# A minibinder at the surface of Helicobacter pylori jhp_0762

The target is the UPF0102 protein jhp_0762 from Helicobacter pylori.

Target sequence: MRFLNNKHREKGLKAEEEACGFLKTLGFEMIERNFFSQFGEIDIIALKKGVLHFIEVKSGENFDPIYAITPSKLKKMIKTIRCYLSQKDPNSDFCIDALIVKNGKFELLENITF

Starting binder sequence: SRDFLLANFIKEEAPADSPYLIAIIALYSELDAEDDEARRAEIIAKIKVRIQKLIDSGKAPELDFLAPILPKMR

Computed backbone of the complex, before any changes:
Amino acid sequence: MRFLNNKHREKGLKAEEEACGFLKTLGFEMIERNFFSQFGEIDIIALKKGVLHFIEVKSGENFDPIYAITPSKLKKMIKTIRCYLSQKDPNSDFCIDALIVKNGKFELLENITF
Amino acid sequence: SRDFLLANFIKEEAPADSPYLIAIIALYSELDAEDDEARRAEIIAKIKVRIQKLIDSGKAPELDFLAPILPKMR
Repeated sequence: MRFLNNKHREKGLKAEEEACGFLKTLGFEMIERNFFSQFGEIDIIALKKGVLHFIEVKSGENFDPIYAITPSKLKKMIKTIRCYLSQKDPNSDFCIDALIVKNGKFELLENITF
Repeated sequence: SRDFLLANFIKEEAPADSPYLIAIIALYSELDAEDDEARRAEIIAKIKVRIQKLIDSGKAPELDFLAPILPKMR
């Protein structure tokens, strides 16, 4: 258990670091990672062109990118975003993105709500 | 449409005969067909107005969580 937790934690940290590197190549400024609320968590918070991007990282081989975020997850994300904005930045505009990780490659789906 | 996750959520929570829901669905069809960034922003603003009216009607209480952040959604 502890050994597997350490390996999964280390692999998750490396994958998250690679995701942040990828996002920087797209012009994002990294603001915060792994923001938690009582409703859920946001993997990455980044800034681009004056808009906050709340980014969910999704990985998996069986995964159609179009279904990256379920309606239930969207509701949890929005409640968590409300906490973030209230706590840290009440005036920023925002959008929600999905960052798809497949076979070591990244694909960003920007603004998946509208 | 699969690209409109919020639209699917609203459809499930609002009365099917709501004039606000009917208008929202039509605006999402316009949005799906629009490539110009400025025109898309105008359509999104119209969608937000109808979502707020739907919330204010009290007929879709599961949407109340959107009200505080809806103006800030891009």

All structures and changes in binding described here are computed predictions, and none has been checked by experiment.

## The binder's two ends and the target's C-terminus

Step 1 makes the replacements L5S, L6R and K48M in the starting binder. In helix 1, L5 rests on target I69 and I112, while L6 touches target T113 and F114 and shares a backbone hydrogen bond with T113. K48, in helix 3, also lies against target F114. The variant is far less likely to bind, by the model, and the starting design remains the current lead. No reliable bound structure emerges. Trading two leucines for polar residues plausibly removes hydrophobic packing, though the three effects cannot be separated.

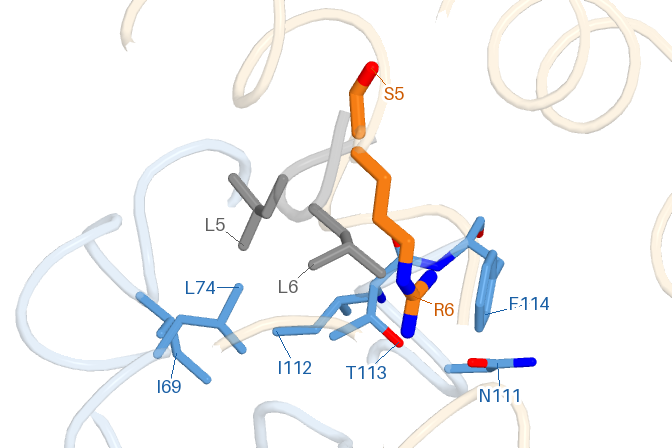
Binder L5S and L6R, overlaid on the earlier pose near target I69, I112, T113 and F114, with old side chains gray, new ones orange and target residues blue. Here and below, any dashes link polar atoms that lie close in one sampled model; the text counts only contacts that most of the models share.

Step 2 pairs F9N with M73I. Binder F9 leans on target K75, and M73 touches target F94 and F114. This is a much poorer predicted binder, and it is set aside. Its placement is uncertain, but a branched isoleucine may fit against the two aromatic rings less easily than a flexible methionine.

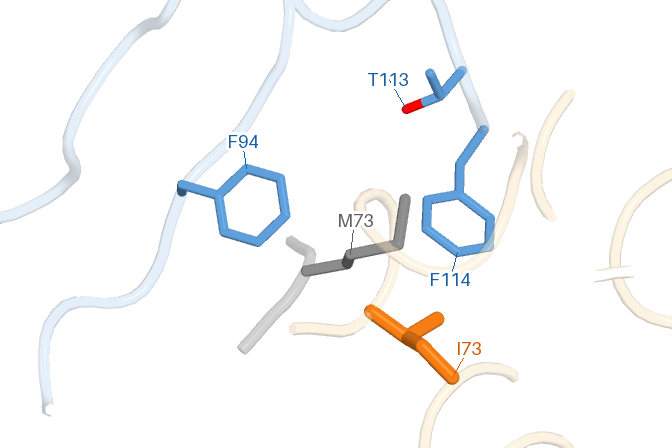
Binder M73I, superposed on the earlier pose beside target F94, T113 and F114.

Step 3 combines R2V, M73Y and R74I. Binder R2 has no lasting contact, and M73 meets target F94 and F114. R74 lies against target V51, D93 and F94, forms a salt bridge with D93, and hydrogen bonds through its backbone to F94 and N111. The result is expected to be a much weaker binder, so the lead stands. The model cannot place it with confidence. Isoleucine cannot form the salt bridge, which is one possible cause, and the bulk of tyrosine is another.

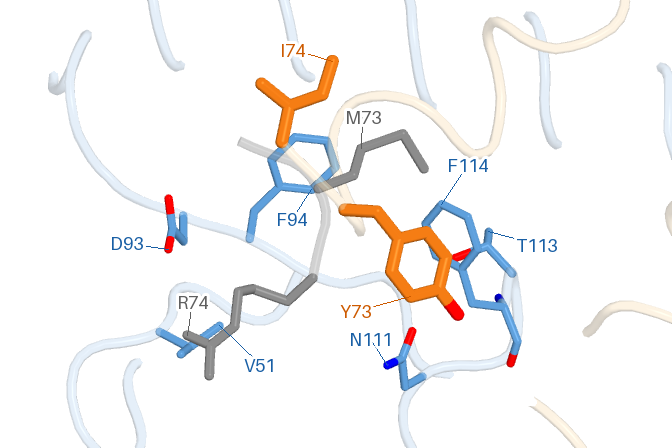
Binder M73Y and R74I, overlaid on the earlier pose with target V51, D93, F94 and F114.

Step 4 brings F4I and R74P. Binder F4 touches target F114, while R74 makes the salt bridge and backbone bonds just described. By the model, binding becomes far less likely, and neither replacement is kept. There is no dependable complex to inspect, but proline is a reasonable suspect because it lacks both a positive charge and a backbone NH.

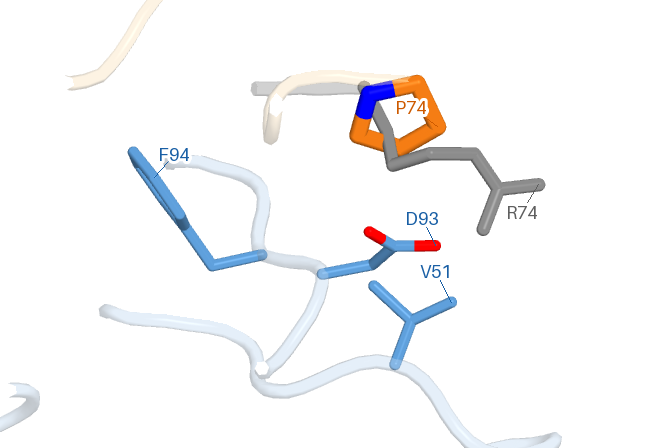
Binder R74P beside target V51, D93 and F94.

## Helix 4 and the facing target helix

Step 5 is F65L alone. The ring of binder F65 lies across target K75 and I78, and its backbone hydrogen bonds to target R82. The variant is a far poorer predicted binder and is dropped. No convincing arrangement is found for it. Leucine may cover less of this surface than the ring does while offering no polar interaction in exchange.

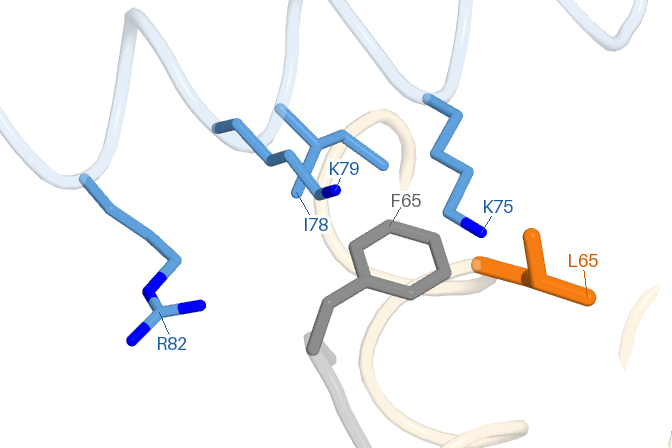
Binder F65L, superposed on the earlier pose against target K75, I78, K79 and R82.

Step 6 introduces F9Y, I69L and M73I. In the lead, F9 touches target K75, binder I69 sits among target I78, R82 and F94, and M73 meets target F94 and F114. A much weaker binder is expected, leaving the lead unchanged. The binding geometry is unresolved. M73I also appears in step 2, which casts suspicion on it without isolating its effect.

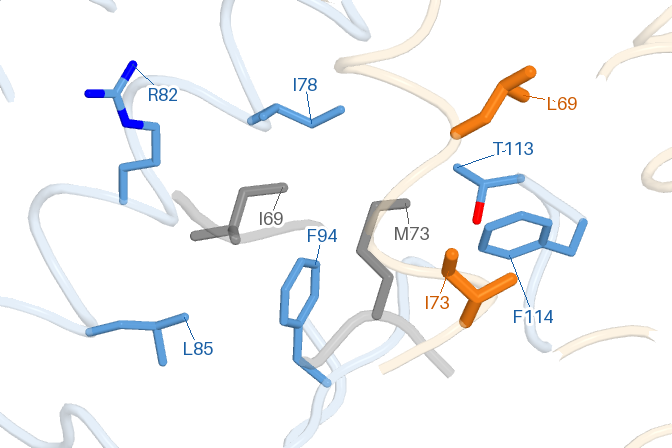
Binder I69L and M73I, overlaid on the earlier pose near target I78, R82, F94 and F114.

## Around target F114 and K75

Step 7 joins R2L to L31F. Binder R2 has no steady partner, whereas L31, in helix 2, is among the side chains surrounding target F114. The model rates this variant far less likely to bind, and it is discarded. A larger ring could crowd the space for F114, although no trustworthy structure is available to show it.

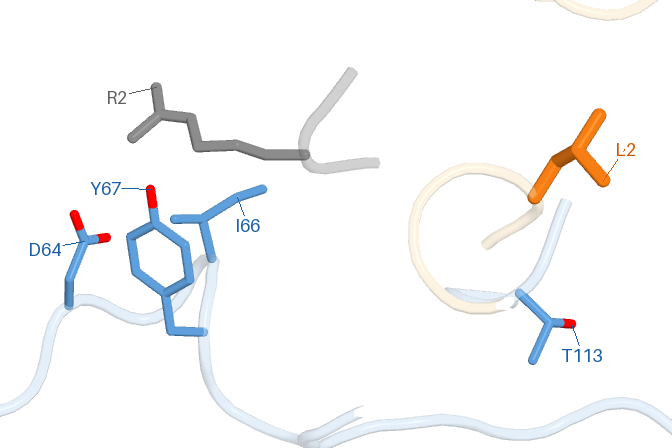
Binder R2L, superposed on the earlier pose near target D64, I66, Y67 and T113.

Step 8 makes only L6H, at the binder leucine that touches target T113 and F114 and pairs with the T113 backbone. This is expected to be a much weaker binder, so leucine stays. The model settles on no clear complex. Together with L6R in step 1, the result suggests that the site suits a nonpolar side chain better than a polar one.

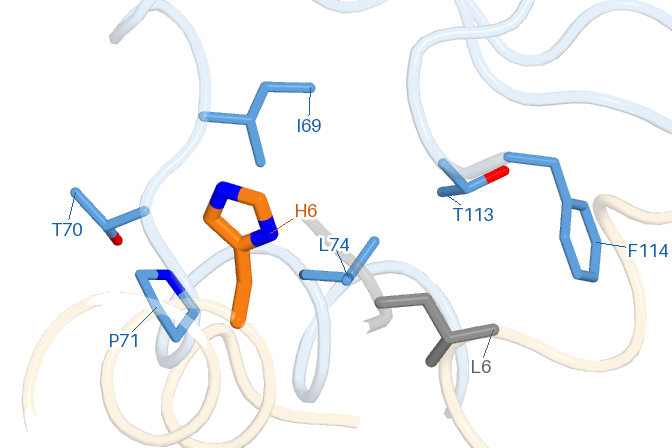
Binder L6H, overlaid on the earlier pose among target P71, L74, T113 and F114.

Step 9 combines R40D and E62G. Binder R40 makes no persistent contact in the lead, and E62 forms a salt bridge with target K75. The pair gives a much poorer predicted binder and is not retained. With no credible bound structure, the cause is open: glycine forfeits the salt bridge, and the charge reversal at position 40 may carry its own cost.

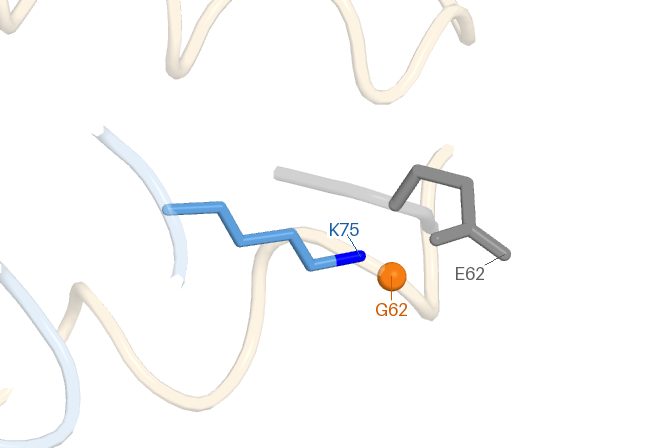
Binder E62G, superposed on the earlier pose opposite target K75.

Step 10 makes only F9L, at the helix 1 phenylalanine that leans on target K75. The variant is more likely to bind, by the model, and becomes the current lead. L9 now rests on target P71 and L74. The smaller aliphatic side chain probably fits this nonpolar patch more comfortably than a rigid ring.

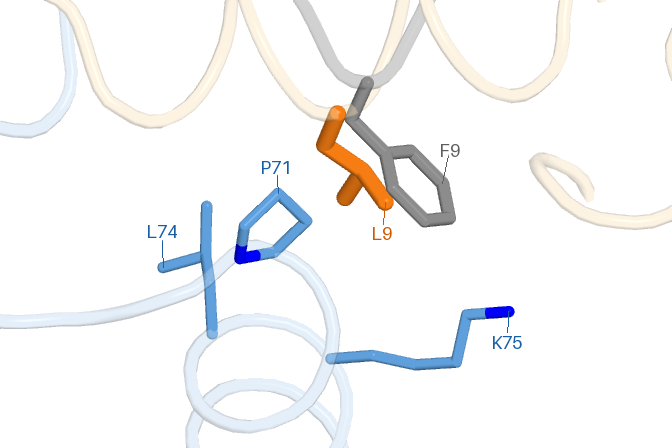
Binder F9L with target P71, L74 and K75.

## Backbone pairing at target F94 and I112

Step 11 applies K72Y to the new lead. Binder K72 hydrogen bonds to the backbone of target P90, and both touches target F94 and pairs with its backbone. The outcome is a far poorer predicted binder, so lysine is retained. The variant cannot be positioned reliably. Tyrosine probably cannot reproduce the way a slender, flexible lysine reaches the P90 carbonyl.

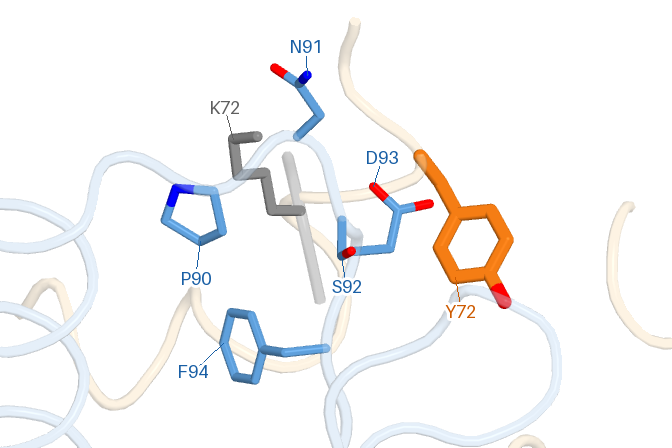
Binder K72Y, overlaid on the earlier pose along target P90 through F94.

Step 12 pairs F4I with L5A. Binder F4 touches target F114, while L5 lies on target I69 and I112 and shares a backbone hydrogen bond with I112. This variant is expected to be a stronger binder, and both replacements pass into the lead. I4 now touches target T113, and A5 meets target L74 in place of its earlier partners. Binder L6 gains contact with L74 as L9 loses it. A small residue at position 5 may let helix 1 settle differently, but neither replacement can be credited alone.

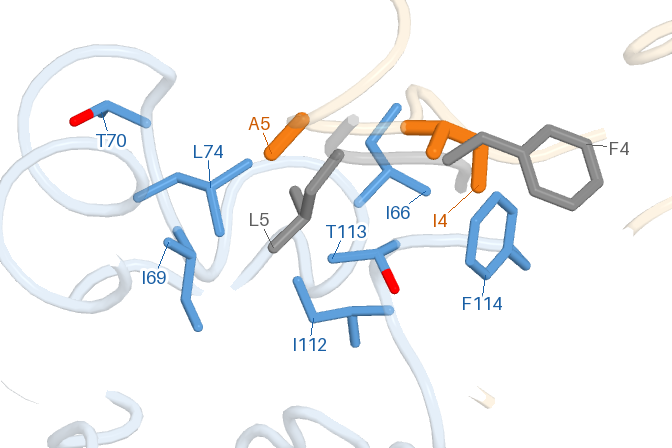
Binder F4I and L5A near target I69, L74, I112, T113 and F114.

## The basic face around target R82

Step 13 brings I4F, E62G and F65D. Binder I4 touches target T113, and E62 forms its salt bridge with target K75. F65 covers target K75, I78 and K79, with a backbone hydrogen bond to R82. The combination is a better predicted binder and takes over as the current lead.

D65 lies against target K79 and forms a salt bridge with R82, while G62 only grazes target K75. The restored F4 touches target T113 and F114. A5 leaves target L74 for I112, recovering the backbone bond, and L9 regains L74. A carboxylate suits this positively charged face and may make up for the salt bridge lost at position 62. That would also fit the failure of uncharged leucine in step 5, although the three replacements are not separated here.

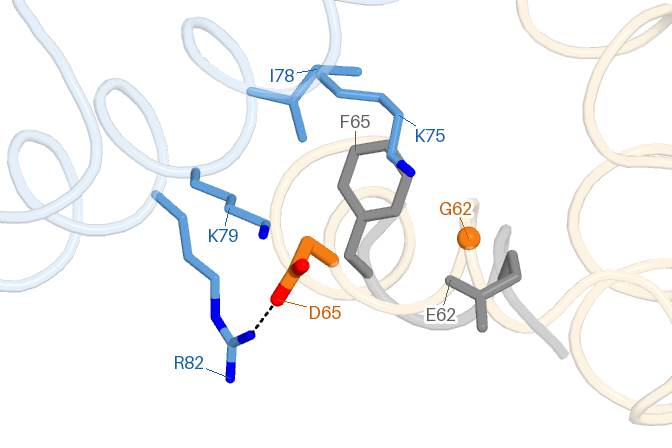
Binder F65D and E62G facing target K75, I78, K79 and R82.

Step 14 makes D65W, I69L and M73V. Binder D65 engages target K79 and R82, and M73 touches target F94 and F114. In this lead, binder I69 nestles among target I78, I81, R82, L85 and F94. Binding is far less likely, by the model, and the lead holds. W65 spreads over target K75, I78 and K79 without a salt bridge, L69 keeps only target I78 and F94, and V73 has no stable contact. Binder R74 also loses its packing on target D93 and its bond to N111. These losses suggest that the binder's whole C-terminal segment loosens.

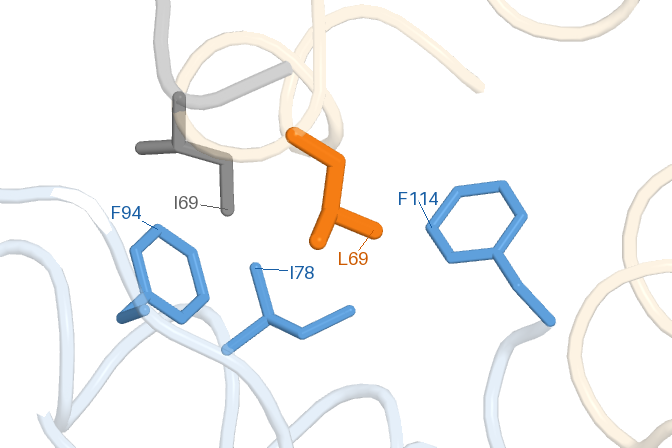
Binder I69L near target I78, F94 and F114, with the old binder overlaid on the new pose.

## The rim near target I66

Step 15 combines D3I, N8D and S18D. Binder D3 touches target I66, N8 just brushes target P71, and S18 has no regular partner. The variant is about as likely to bind as the lead, by the model, and is not adopted. I3 reaches target P65 as well as I66, and M73 picks up target T113, while positions 8 and 18 behave as before. The added contacts bring no evident predicted benefit, perhaps because they are peripheral.

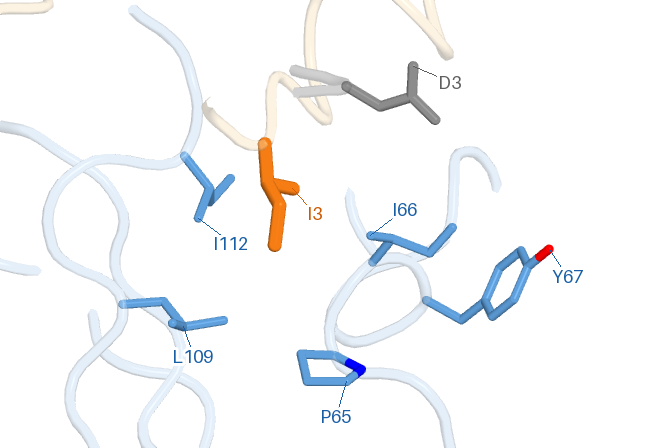
Binder D3I beside target P65, I66 and Y67.

## The hydrophobic patch between target I78 and F94

Step 16 introduces L31W, P68Q and I69W. Binder L31 touches target F114, P68 rests on target R82, and I69 contacts target I78, I81, R82, L85 and F94. This is expected to be a much weaker binder, and nothing is carried forward. W31 still meets target F114, but Q68 hardly reaches R82, and W69 gives up target I78 and I81 while gaining P90. Binder Y28 and R40 lose hydrogen bonds to the backbones of target T113 and F114, respectively. A5 stops packing against target I112, although L6 regains its backbone bond with T113. The two bulky rings may shift the binder out of its close fit.

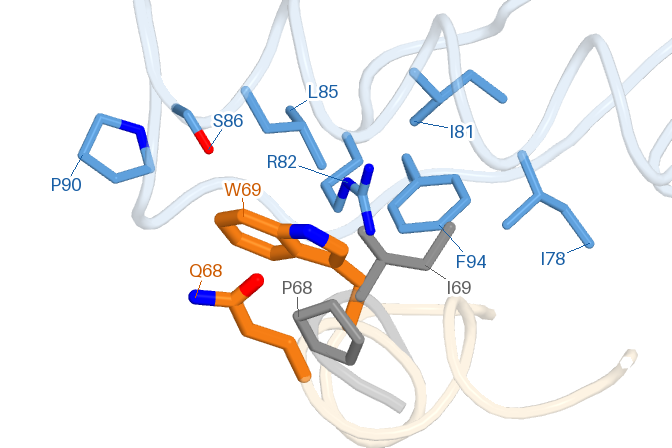
Binder I69W and P68Q among target I78, I81, R82, L85, P90 and F94.

Step 17 pairs I69T with K72G. Binder I69 occupies the same patch, and K72 bonds to the backbones of target P90 and F94 while lying against F94. The variant is a much poorer predicted binder and is rejected. T69 touches target I78, F94 and T113 but misses I81, R82 and L85. G72 holds no steady contact, and R74 slips off target V51. Reduced hydrophobic packing and the loss of the lysine's hydrogen bonds may both contribute.

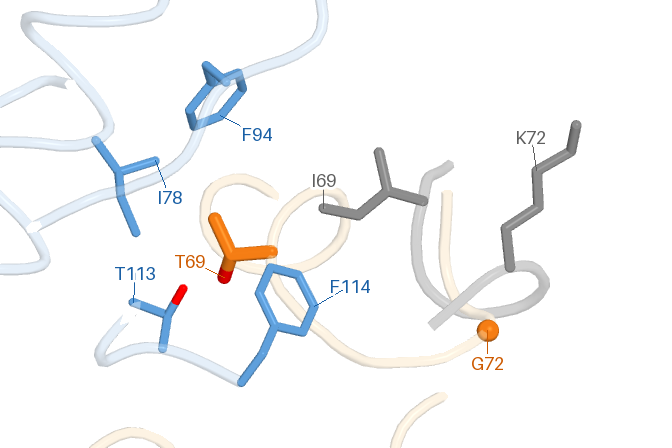
Binder I69T and K72G near target I78, F94, T113 and F114, with the old binder overlaid on the new pose.

Step 18 makes I69W alone, at the binder isoleucine that touches target I78, I81, R82, L85 and F94. The variant is less likely to bind, by the model, so isoleucine stays. W69 keeps target R82, L85 and F94 but exchanges I78 and I81 for S86 and P90, as though the ring is too large for the isoleucine's seat. The predicted loss is smaller than in step 16, suggesting that L31W, P68Q or both add a penalty there.

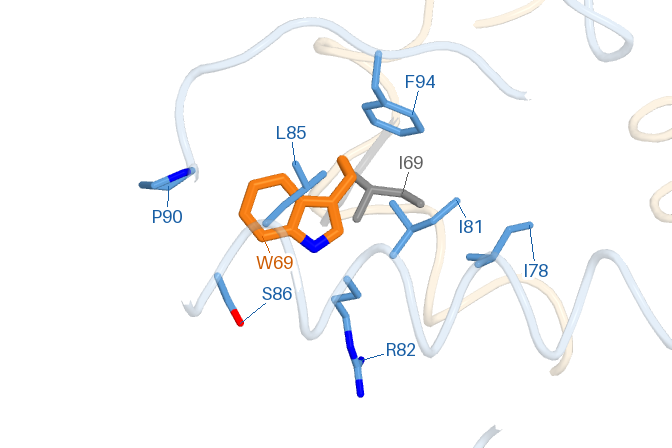
Binder I69W with target I78, I81, R82, L85, S86, P90 and F94.

## The interface as a whole

The best design in the series is the lead from step 13. It differs from the start by L5A, F9L, E62G and F65D, is a far better predicted binder, and has a confidently modelled interface.

Final binder sequence: SRDFALANLIKEEAPADSPYLIAIIALYSELDAEDDEARRAEIIAKIKVRIQKLIDSGKAPGLDDLAPILPKMR

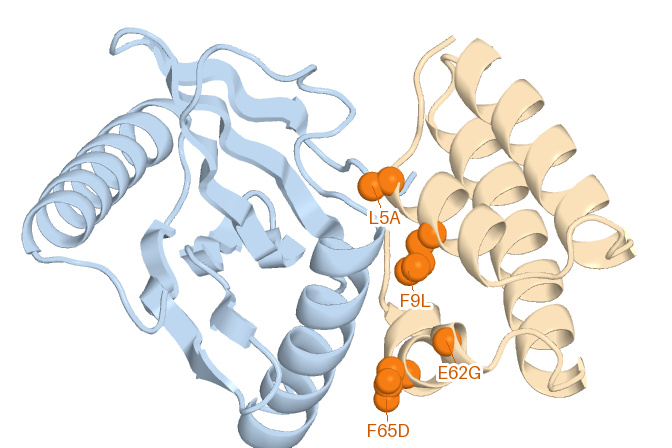
The final complex, with the target pale blue, the binder pale orange and side chains that differ from the start shown as orange spheres.

The predictions favor a binder that encloses the target's terminal F114. Binder F4, L6, Y28, L31, I44, I47, K48 and M73 surround it, and Y28 and R40 hydrogen bond to the target backbone there. Helix 1 does best with leucine at position 6 and with leucine in place of phenylalanine at position 9, against target P71, L74 and K75. Alanine suffices at position 5, where the backbone pairs with target I112.

Along helix 4 and the tail, the predictions favor a medium-sized, branched hydrophobic residue, isoleucine, at position 69. The best combination also sets aspartate at position 65 opposite target R82. Binder K72, M73 and R74 supply long, flexible side chains, backbone pairing with target F94 and a salt bridge to target D93.

The clearest replacements to avoid, each predicted to weaken binding on its own, are L6H, F65L, K72Y and I69W. Enlarging binder L31 or replacing M73 or R74 also looks unfavorable, though that evidence comes only from combined replacements. Overall, the model favors closely fitted nonpolar side chains on the target's hydrophobic patches and complementary charges beside them, with the backbone pairing at both ends of the binder in place.